Substitutions in a minibinder designed against bacterial dihydrofolate reductase

Target sequence: MSDLPIAVIVAAADNGVIGRNNALPWDVPGDLAHFKRTTMGKPILMGRLTFESIGRPLPGRTNIVISRDPGYEAEGVRSVESLDDAIALAESIALIDGSDELMVIGGAQIYALALPRASRLYLTRVHAEPAGDAFLTGIDWGEWEEVARQENAEEDGTPAHTFLEYTRRKP

Starting binder sequence (80 residues): MSKEEKLKKEFKKQLKKGAKSYERYFKEENGSPLNKREEKAFKEAYKEVEESHEKEKRYSVSKVYLQYQLDALIEEKLKQ

The two are predicted to dock like this:
């Protein structure tokens, strides 16, 4: 049985910022549509704080929430205690549902655990250099190959942004 | 103003901005103004998100996650 690809989906500014004071320093509502389109029908993996910030299961996707609290439960989600358990569960679901990848959607701690194991990256690059206190780090860009790109011009208060897809280069 | 009151004020500001931005996007994607059913769904979703966060005093939340909550609720309401 082939291992299911692990994908990370994230939005980051050109200077690497992914957040400031627990908020995004930009407003790109087209990224919501891109996120929904990219994740729909796939298992999505997130930390407890990310799920609690979203506040409800995202429809059309199996929501897997990682929490070290073995008693953690929430309606409409599957709770697990580790990234390894989340991946194993997602692989079982994808086998039944026919999904071709599992999607890591955050937060920062889950990204840090998942990125070394990920083989696909969906990046929204926001073309701005805002001040921020959280950064997309730990990516050796030499290990990643750009395989798709969609550029979106600045429009009506929305900064220019690019939807990028990468795959990890084979050794 | 207390720390909680400042956080609540910032939360309401972020929710208002996030909902406005999401509504603009929704109208552009559909190519039309909101119809009455959609207007009702937007108002109800907004109120539900606001009340949920106030009840739990969860005021430190990303605007993008507020938009995810709105999208999920509006989709659910429009399916009824």
């Amino acid at each position: 049985m082939s291992d299911l690809p692990i994908a990370v989906i994230v939005a980051a500014a050109d200077n690497g910022v992914i957040g400031r004071n627990n908020a995004l320093p930009w407003d790109v509502p087209g990224d919501l549509a891109h996120f929904k389109r990219t994740t729909m029908g796939k298992p999505i993996l997130m930390g407890r704080l990310t799920f609690e910030s979203i506040g409800r299961p995202l429809p059309g996707r199996t929501n897997i929430v990682i929490s070290r609290d073995p008693g953690y439960e929430a309606e409409g989600v599957r709770s697990v205690e580790s990234l390894d358990d989340a991946i194993a569960l997602a692989e079982s679901i994808a086998l039944i549902d026919g999904s071709d990848e599992l999607m890591v959607i955050g937060g920062a701690q889950i990204y840090a655990l998942a990125l070394p194991r990920a083989s696909r990256l969906y990046l929204t690059r926001v073309h701005a250099e805002p001040a921020g206190d959280a950064f997309l780090t730990g990516i050796d860009w030499g290990e990643w190959e750009e395989v798709a790109r969609q550029e979106n011009a600045e429009e009506d208060g929305t900064p220019a942004h690019t939807f990028l897809e990468y795959t990890r280069r084979k050794p | 103003m207390s720390k909680e009151e400042k956080l609540k004020k910032e939360f309401k500001k972020q929710l208002k901005k996030g909902a406005k931005s999401y509504e603009r996007y929704f109208k552009e994607e559909n190519g039309s103004p909101l119809n009455k059913r959609e207007e009702k769904a937007f108002k109800e979703a907004y109120k539900e998100v606001e009340e949920s966060h106030e009840k739990e005093k969860r005021y430190s939340v990303s605007k993008v996650y507020l938009q995810y909550q709105l999208d999920a609720l509006i989709e659910e309401k429009l399916k009824q």

The site on dihydrofolate reductase comprised a helix bearing Leu32, Phe35 and Lys36, another bearing Glu52, Ser53 and Ile54, and loops carrying Leu24, Asp27, Pro29, Arg56, Pro59 and Glu155. The starting binder met it mainly through helix 3, with further contacts from helix 1 and the loop preceding helix 3. All structures and binding outcomes were computed, and none was measured.

1. Y25H/D71F changed two binder residues: Tyr25, which lay against target Pro29, Gly30 and Ala33, and Asp71, which touched target Leu32 and formed a salt bridge with Lys36. Predicted binding was weaker than for the starting design. The mutant could not be placed reliably. Phenylalanine cannot form that salt bridge and histidine offers less packing surface, so either change may have contributed.

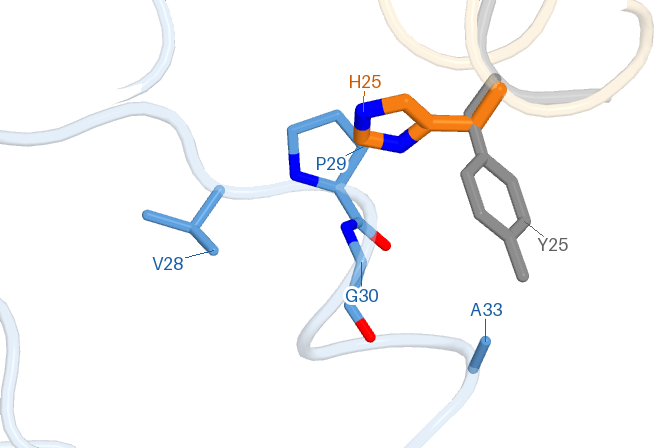
Y25H overlaid on the earlier pose near target Pro29, Gly30 and Ala33, with the old side chain gray, the new one orange and target residues blue. Throughout, dashed lines are the polar contacts of just the one model drawn; the text goes by what most predictions agree on, which may be fewer bonds.

2. L73W enlarged a helix 3 leucine that rested on target Arg56. The calculation strongly disfavored it and gave no dependable bound structure. The rigid indole ring was probably too bulky for a space that had accommodated an aliphatic side chain.

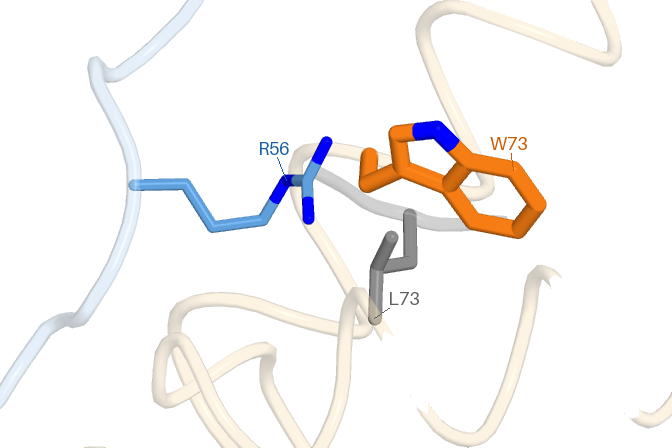
L73W overlaid on the earlier pose beside target Arg56.

3. Q69R replaced a helix 3 glutamine that contacted target Ile54 and hydrogen-bonded to the backbone of Ser53 and Ile54. The ranking was essentially unchanged, and the starting design was retained. Arginine kept the Ile54 bond and extended along target Gly55 and Arg56, while binder Arg24 and Glu48 gained salt bridges to target Glu155 and Arg56, respectively. Either long hydrogen-bond donor apparently suited this exposed backbone.

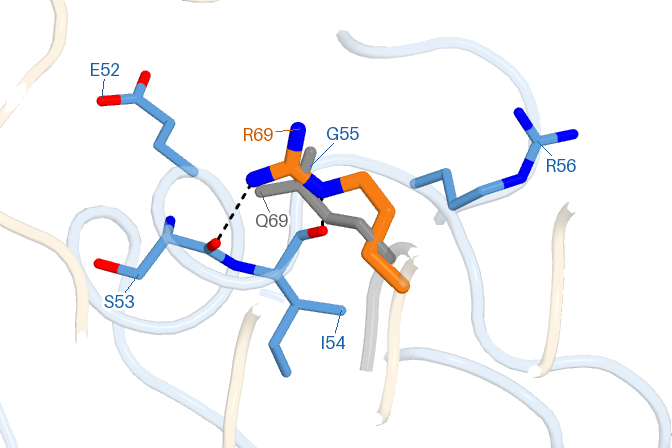
Q69R beside target residues Glu52 through Arg56.

4. Y22D/K63R/Q67L/A72D altered helices 1 and 3. Binder Tyr22 had contacted target Leu32, Lys63 had paired with target Asp27, Gln67 had grazed both, and Ala72 had rested on target Arg56. The mutant ranked lower, with an uncertain placement. Putting carboxylates at two packing positions may have been costly, but the individual effects were unresolved.

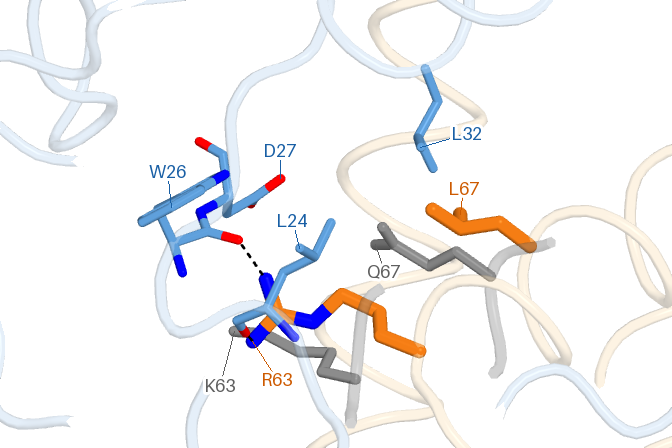
K63R and Q67L near target Leu24, Trp26, Asp27 and Leu32.

5. Y65Q exchanged the helix 3 tyrosine lying against target Ser53 and Ile54 for glutamine. Predicted binding weakened, and no convincing complex emerged. A flexible amide probably could not replace the broad ring surface that had covered this partly hydrophobic patch.

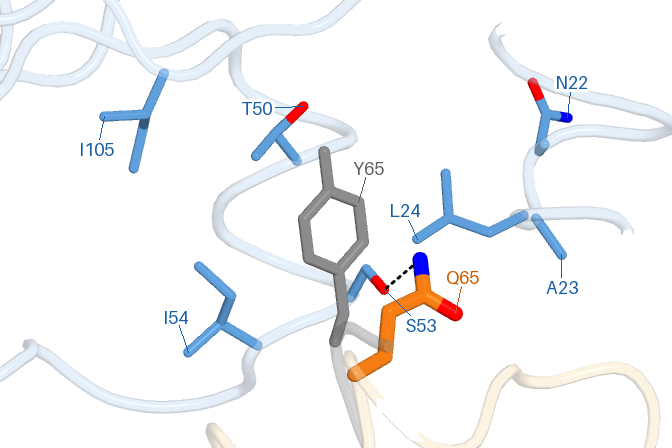
Y65Q among target residues including Leu24, Thr50, Ser53 and Ile54.

6. S60V/Q67V placed valine at binder Ser60, a loop residue without a persistent target contact, and at Gln67, which only brushed target Asp27 and Leu32. Predicted binding was much stronger, and this became the best design so far. Val60 packed against target Ser53 and Val67 against Leu32. Binder Ala72 and Glu75 also reached target Pro59, although binder Ser21 lost its hydrogen bond to target Asp27. Nonpolar packing at two underused positions was the likely benefit, but the share of each was unknown.

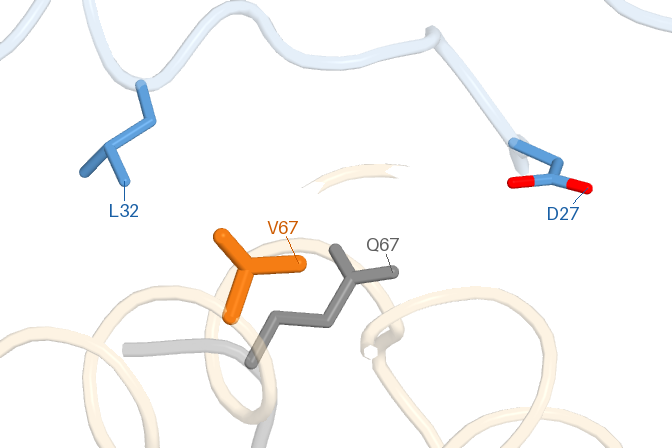
Q67V beside target Asp27 and Leu32.

7. S21N/V60N/V64I/D71R changed binder Ser21, now without a steady partner; Val60 and Val64, which touched target Ser53 and Leu24, respectively; and Asp71, which paired with target Lys36. The mutant ranked far below the best design so far. Its binding mode was undetermined, but arginine facing Lys36 could have turned attraction into repulsion, and asparagine may have undone the packing at position 60.

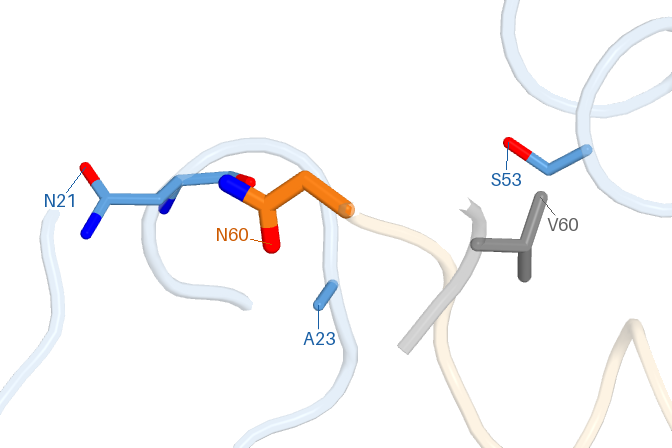
V60N overlaid on the earlier pose near target Asn21, Ala23 and Ser53.

8. R58K/V60T/A72P/E75D involved binder loop residues Arg58 and Val60, which contacted target Glu52 and Ser53, and helix 3 residues Ala72 and Glu75, which both touched target Pro59, with Ala72 also meeting Arg56. Predicted binding was much weaker. Lys58 and Thr60 held no lasting contacts, Pro72 kept only target Pro59, and the shorter Asp75 scarcely reached target Lys36. Proline may also have distorted the helix, compounding these losses.

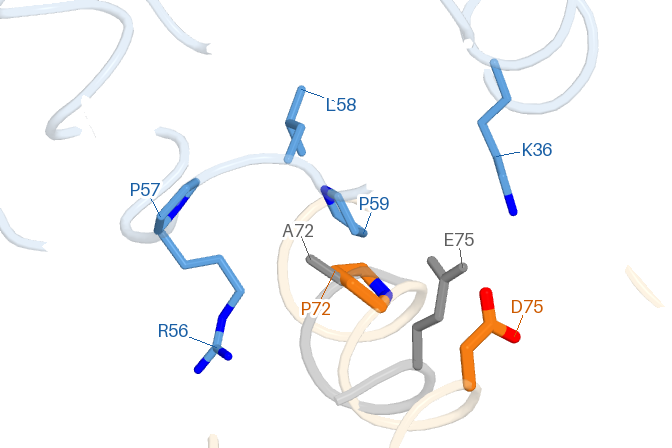
A72P and E75D near target Lys36, Arg56 and Pro59.

9. V64K lengthened a helix 3 side chain that lay on target Leu24 and gave it a positive charge. The calculation favored this mutant, which became the best design so far. Lys64 still packed against Leu24, while binder Tyr68 gained a hydrogen bond to target Asp31 and binder Tyr65 lost contact with Leu24. Lysine's methylene chain probably preserved the packing, and its charge may have complemented the acidic surroundings, although no salt bridge from it was seen.

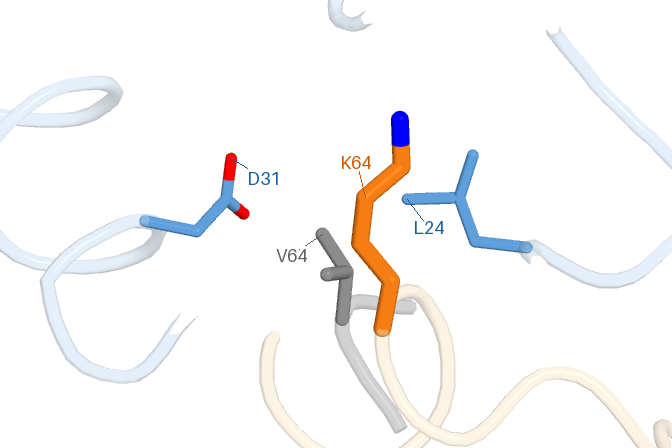
V64K beside target Leu24 and Asp31.

10. K64Y put an aromatic ring in place of the same lysine, next to target Leu24. The ranking fell sharply. Tyr64 touched both Leu24 and target Val28, but binder Gln69 lost its hydrogen bond to the backbone of target Ser53. The extra contact evidently did not compensate, perhaps because the ring shifted helix 3 or because the positive charge was missed.

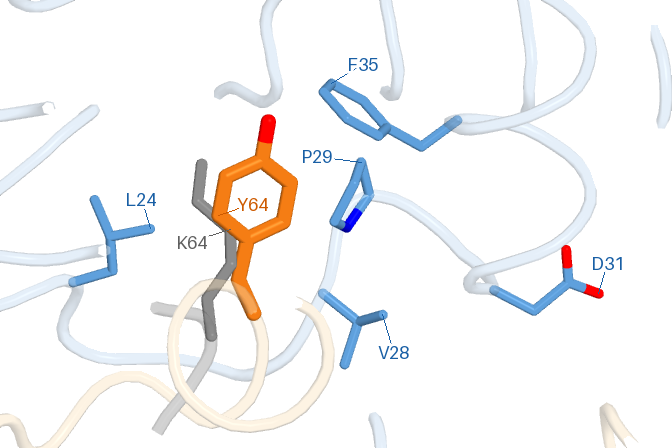
K64Y near target Leu24, Val28 and Asp31.

11. D71R/A72I altered helix 3 neighbors: Asp71, which lay against target Leu32 and paired with Lys36, and Ala72, which sat on target Arg56 and Pro59. Predicted binding dropped steeply, and the complex was poorly defined. As in mutant 7, charge reversal opposite Lys36 was a plausible cause, though isoleucine may also have crowded the space occupied by alanine.

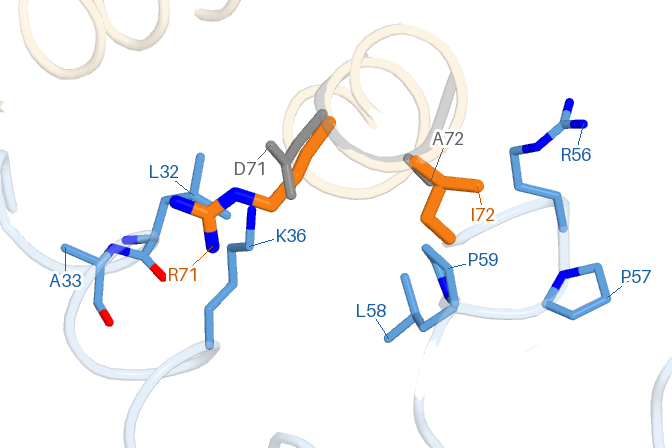
D71R and A72I overlaid on the earlier pose near target Leu32, Lys36, Arg56 and Pro59.

12. S62F/K63Y/Y68V/E75L replaced binder Ser62, Lys63 and Glu75, which met target Ala23, Asp27 and Pro59, respectively, along with Tyr68, which hydrogen-bonded to target Asp31 and contacted Leu32, Phe35 and Ile54. This combination was strongly disfavored and yielded no trustworthy structure. Valine could hardly fill the space of a central tyrosine, and Tyr63 could not form a salt bridge with Asp27, so several losses probably combined.

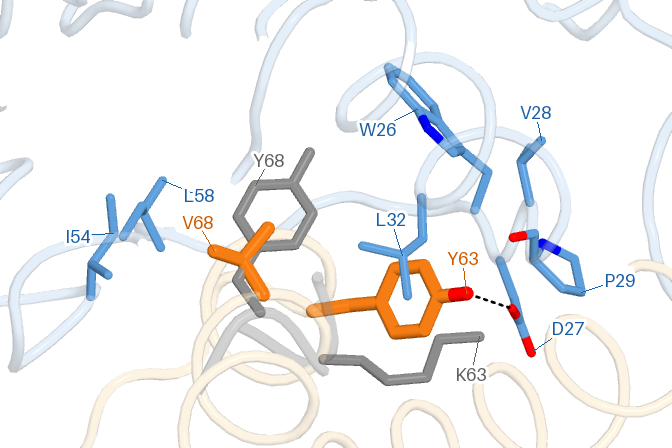
Y68V and K63Y near target Asp27, Leu32 and Ile54.

13. E29S/K64G/Q69E/L73M changed binder Glu29, Lys64 and Leu73, which touched target Ala33, Leu24 and Arg56, respectively, and Gln69, which bonded to the backbone of target Ser53 and Ile54. The mutant ranked much lower, and its position on the target was unresolved. Glycine removes a packing side chain and tends to loosen helices, while glutamate cannot donate hydrogen bonds to backbone carbonyls. Either could have contributed.

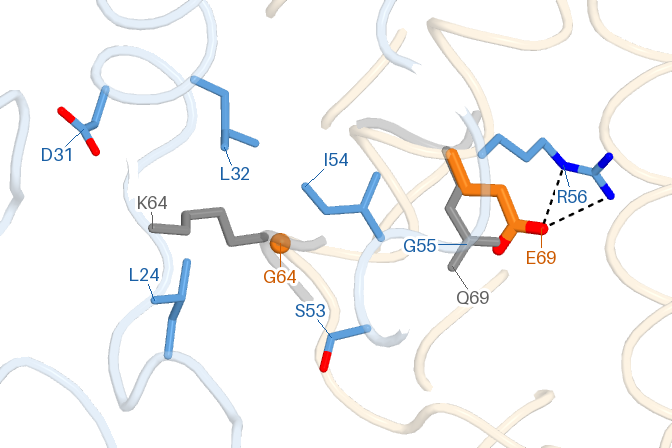
Q69E and K64G near target Leu24, Ser53 and Ile54.

14. R24K/V60P/K63P/K64I affected binder Arg24, which touched target Pro29 and paired with Glu155; Val60, on target Ser53; Lys63, paired with target Asp27; and Lys64, on target Leu24. Predicted binding was weaker. Lys24, Pro60 and Ile64 preserved the packing, but the salt bridges to Glu155 and Asp27 disappeared. Their loss probably outweighed a restored hydrogen bond from binder Ser21 to target Asp27.

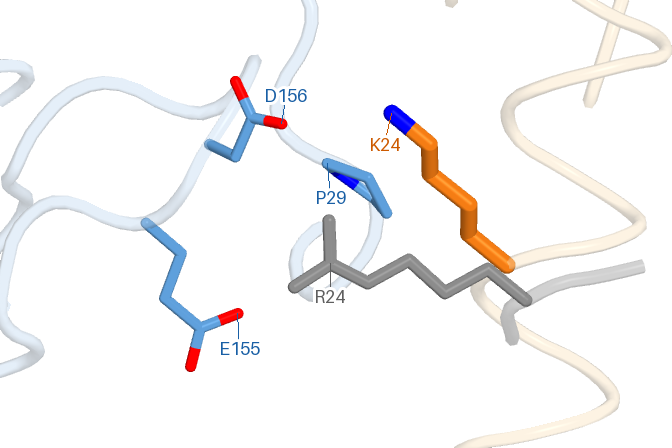
R24K near target Pro29, Glu155 and Asp156.

15. A19G/S32R/V67L/L73I combined changes at binder Ala19 and Ser32, neither in regular contact with the target, with changes at Val67 and Leu73, which lay on target Leu32 and Arg56, respectively. The mutant ranked higher and became the best design so far. Leu67 and Ile73 kept the same partners, and Gly19 and Arg32 found none. Contacts from binder Tyr22, Tyr68 and Gln69 to target Leu32, Ile54 and Ser53, respectively, were lost. A closer aliphatic fit was possible, but the contacts did not explain the gain.

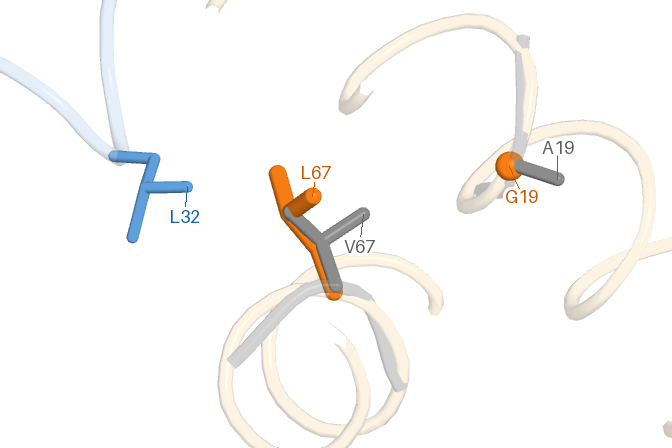
V67L and A19G, shown with target Leu32.

16. R24H/E48D shortened binder Arg24 in helix 1, which touched target Pro29 and paired with Glu155, and Glu48 in helix 2, which paired with target Arg56. Predicted binding was far weaker. His24 only grazed Pro29, and Asp48 had no stable partner. Both salt bridges were gone, suggesting that reach mattered as well as charge, since aspartate remained acidic yet lost the pairing.

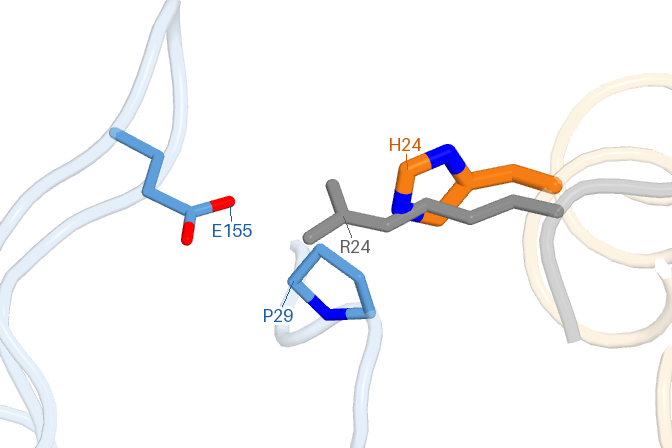
R24H near target Pro29 and Glu155.

17. V61N/K63N/K64Y/A72D replaced binder Val61, which skimmed target Asn21 through Ala23; Lys63, paired with target Asp27; Lys64, on target Leu24; and Ala72, on target Arg56 and Pro59. The calculation heavily disfavored the mutant. Asn61 stayed peripheral, Tyr64 retained Leu24 and Asp72 formed a salt bridge with Arg56, but Asn63 lost Asp27. Binder Arg24 switched from target Glu155 to Asp27, and binder Tyr68 lost its bond to target Asp31. K64Y, already unfavorable alone, probably accounted for part of the decline.

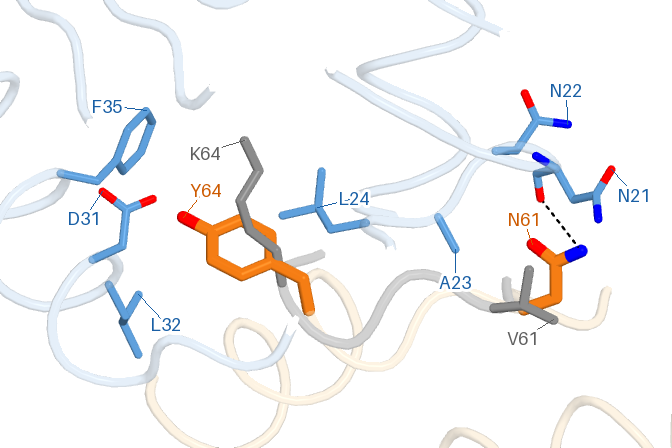
K64Y and V61N near target Asn21 through Leu24, Asp31 and Leu32.

Mutant 15 was the best design overall. It carried A19G/S32R/S60V/V64K/Q67L/L73I relative to the start, ranked far above it and had a confidently predicted interface.

Final binder sequence: MSKEEKLKKEFKKQLKKGGKSYERYFKEENGRPLNKREEKAFKEAYKEVEESHEKEKRYVVSKKYLLYQLDAIIEEKLKQ

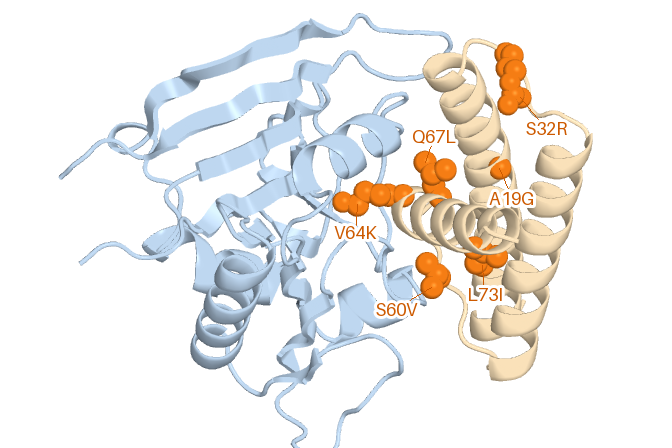
The final complex, with the target pale blue, the binder pale orange and side chains differing from the start as orange spheres.

The predictions favored a nonpolar and aromatic center built on helix 3. Binder Tyr65 covered target Thr50, Ser53 and Ile54, while Tyr68 lay on target Leu32 and Phe35 and bonded to Asp31. Aliphatic residues suited binder positions 60, 67 and 73, facing target Ser53, Leu32 and Arg56. Lysine was preferred to valine or tyrosine at position 64, and either glutamine or arginine served at 69.

Complementary charges surrounded this center: binder Arg24 and Lys63 faced target Glu155 and Asp27, Asp71 and Glu75 faced target Lys36, and Glu48 and Glu76 faced target Arg56. The calculation disfavored large rings at binder positions 64 and 73 and glutamine at 65. Combinations that shortened or reversed the charged partners, replaced Ala72, or put proline in helix 3 also ranked lower, although those effects were never isolated.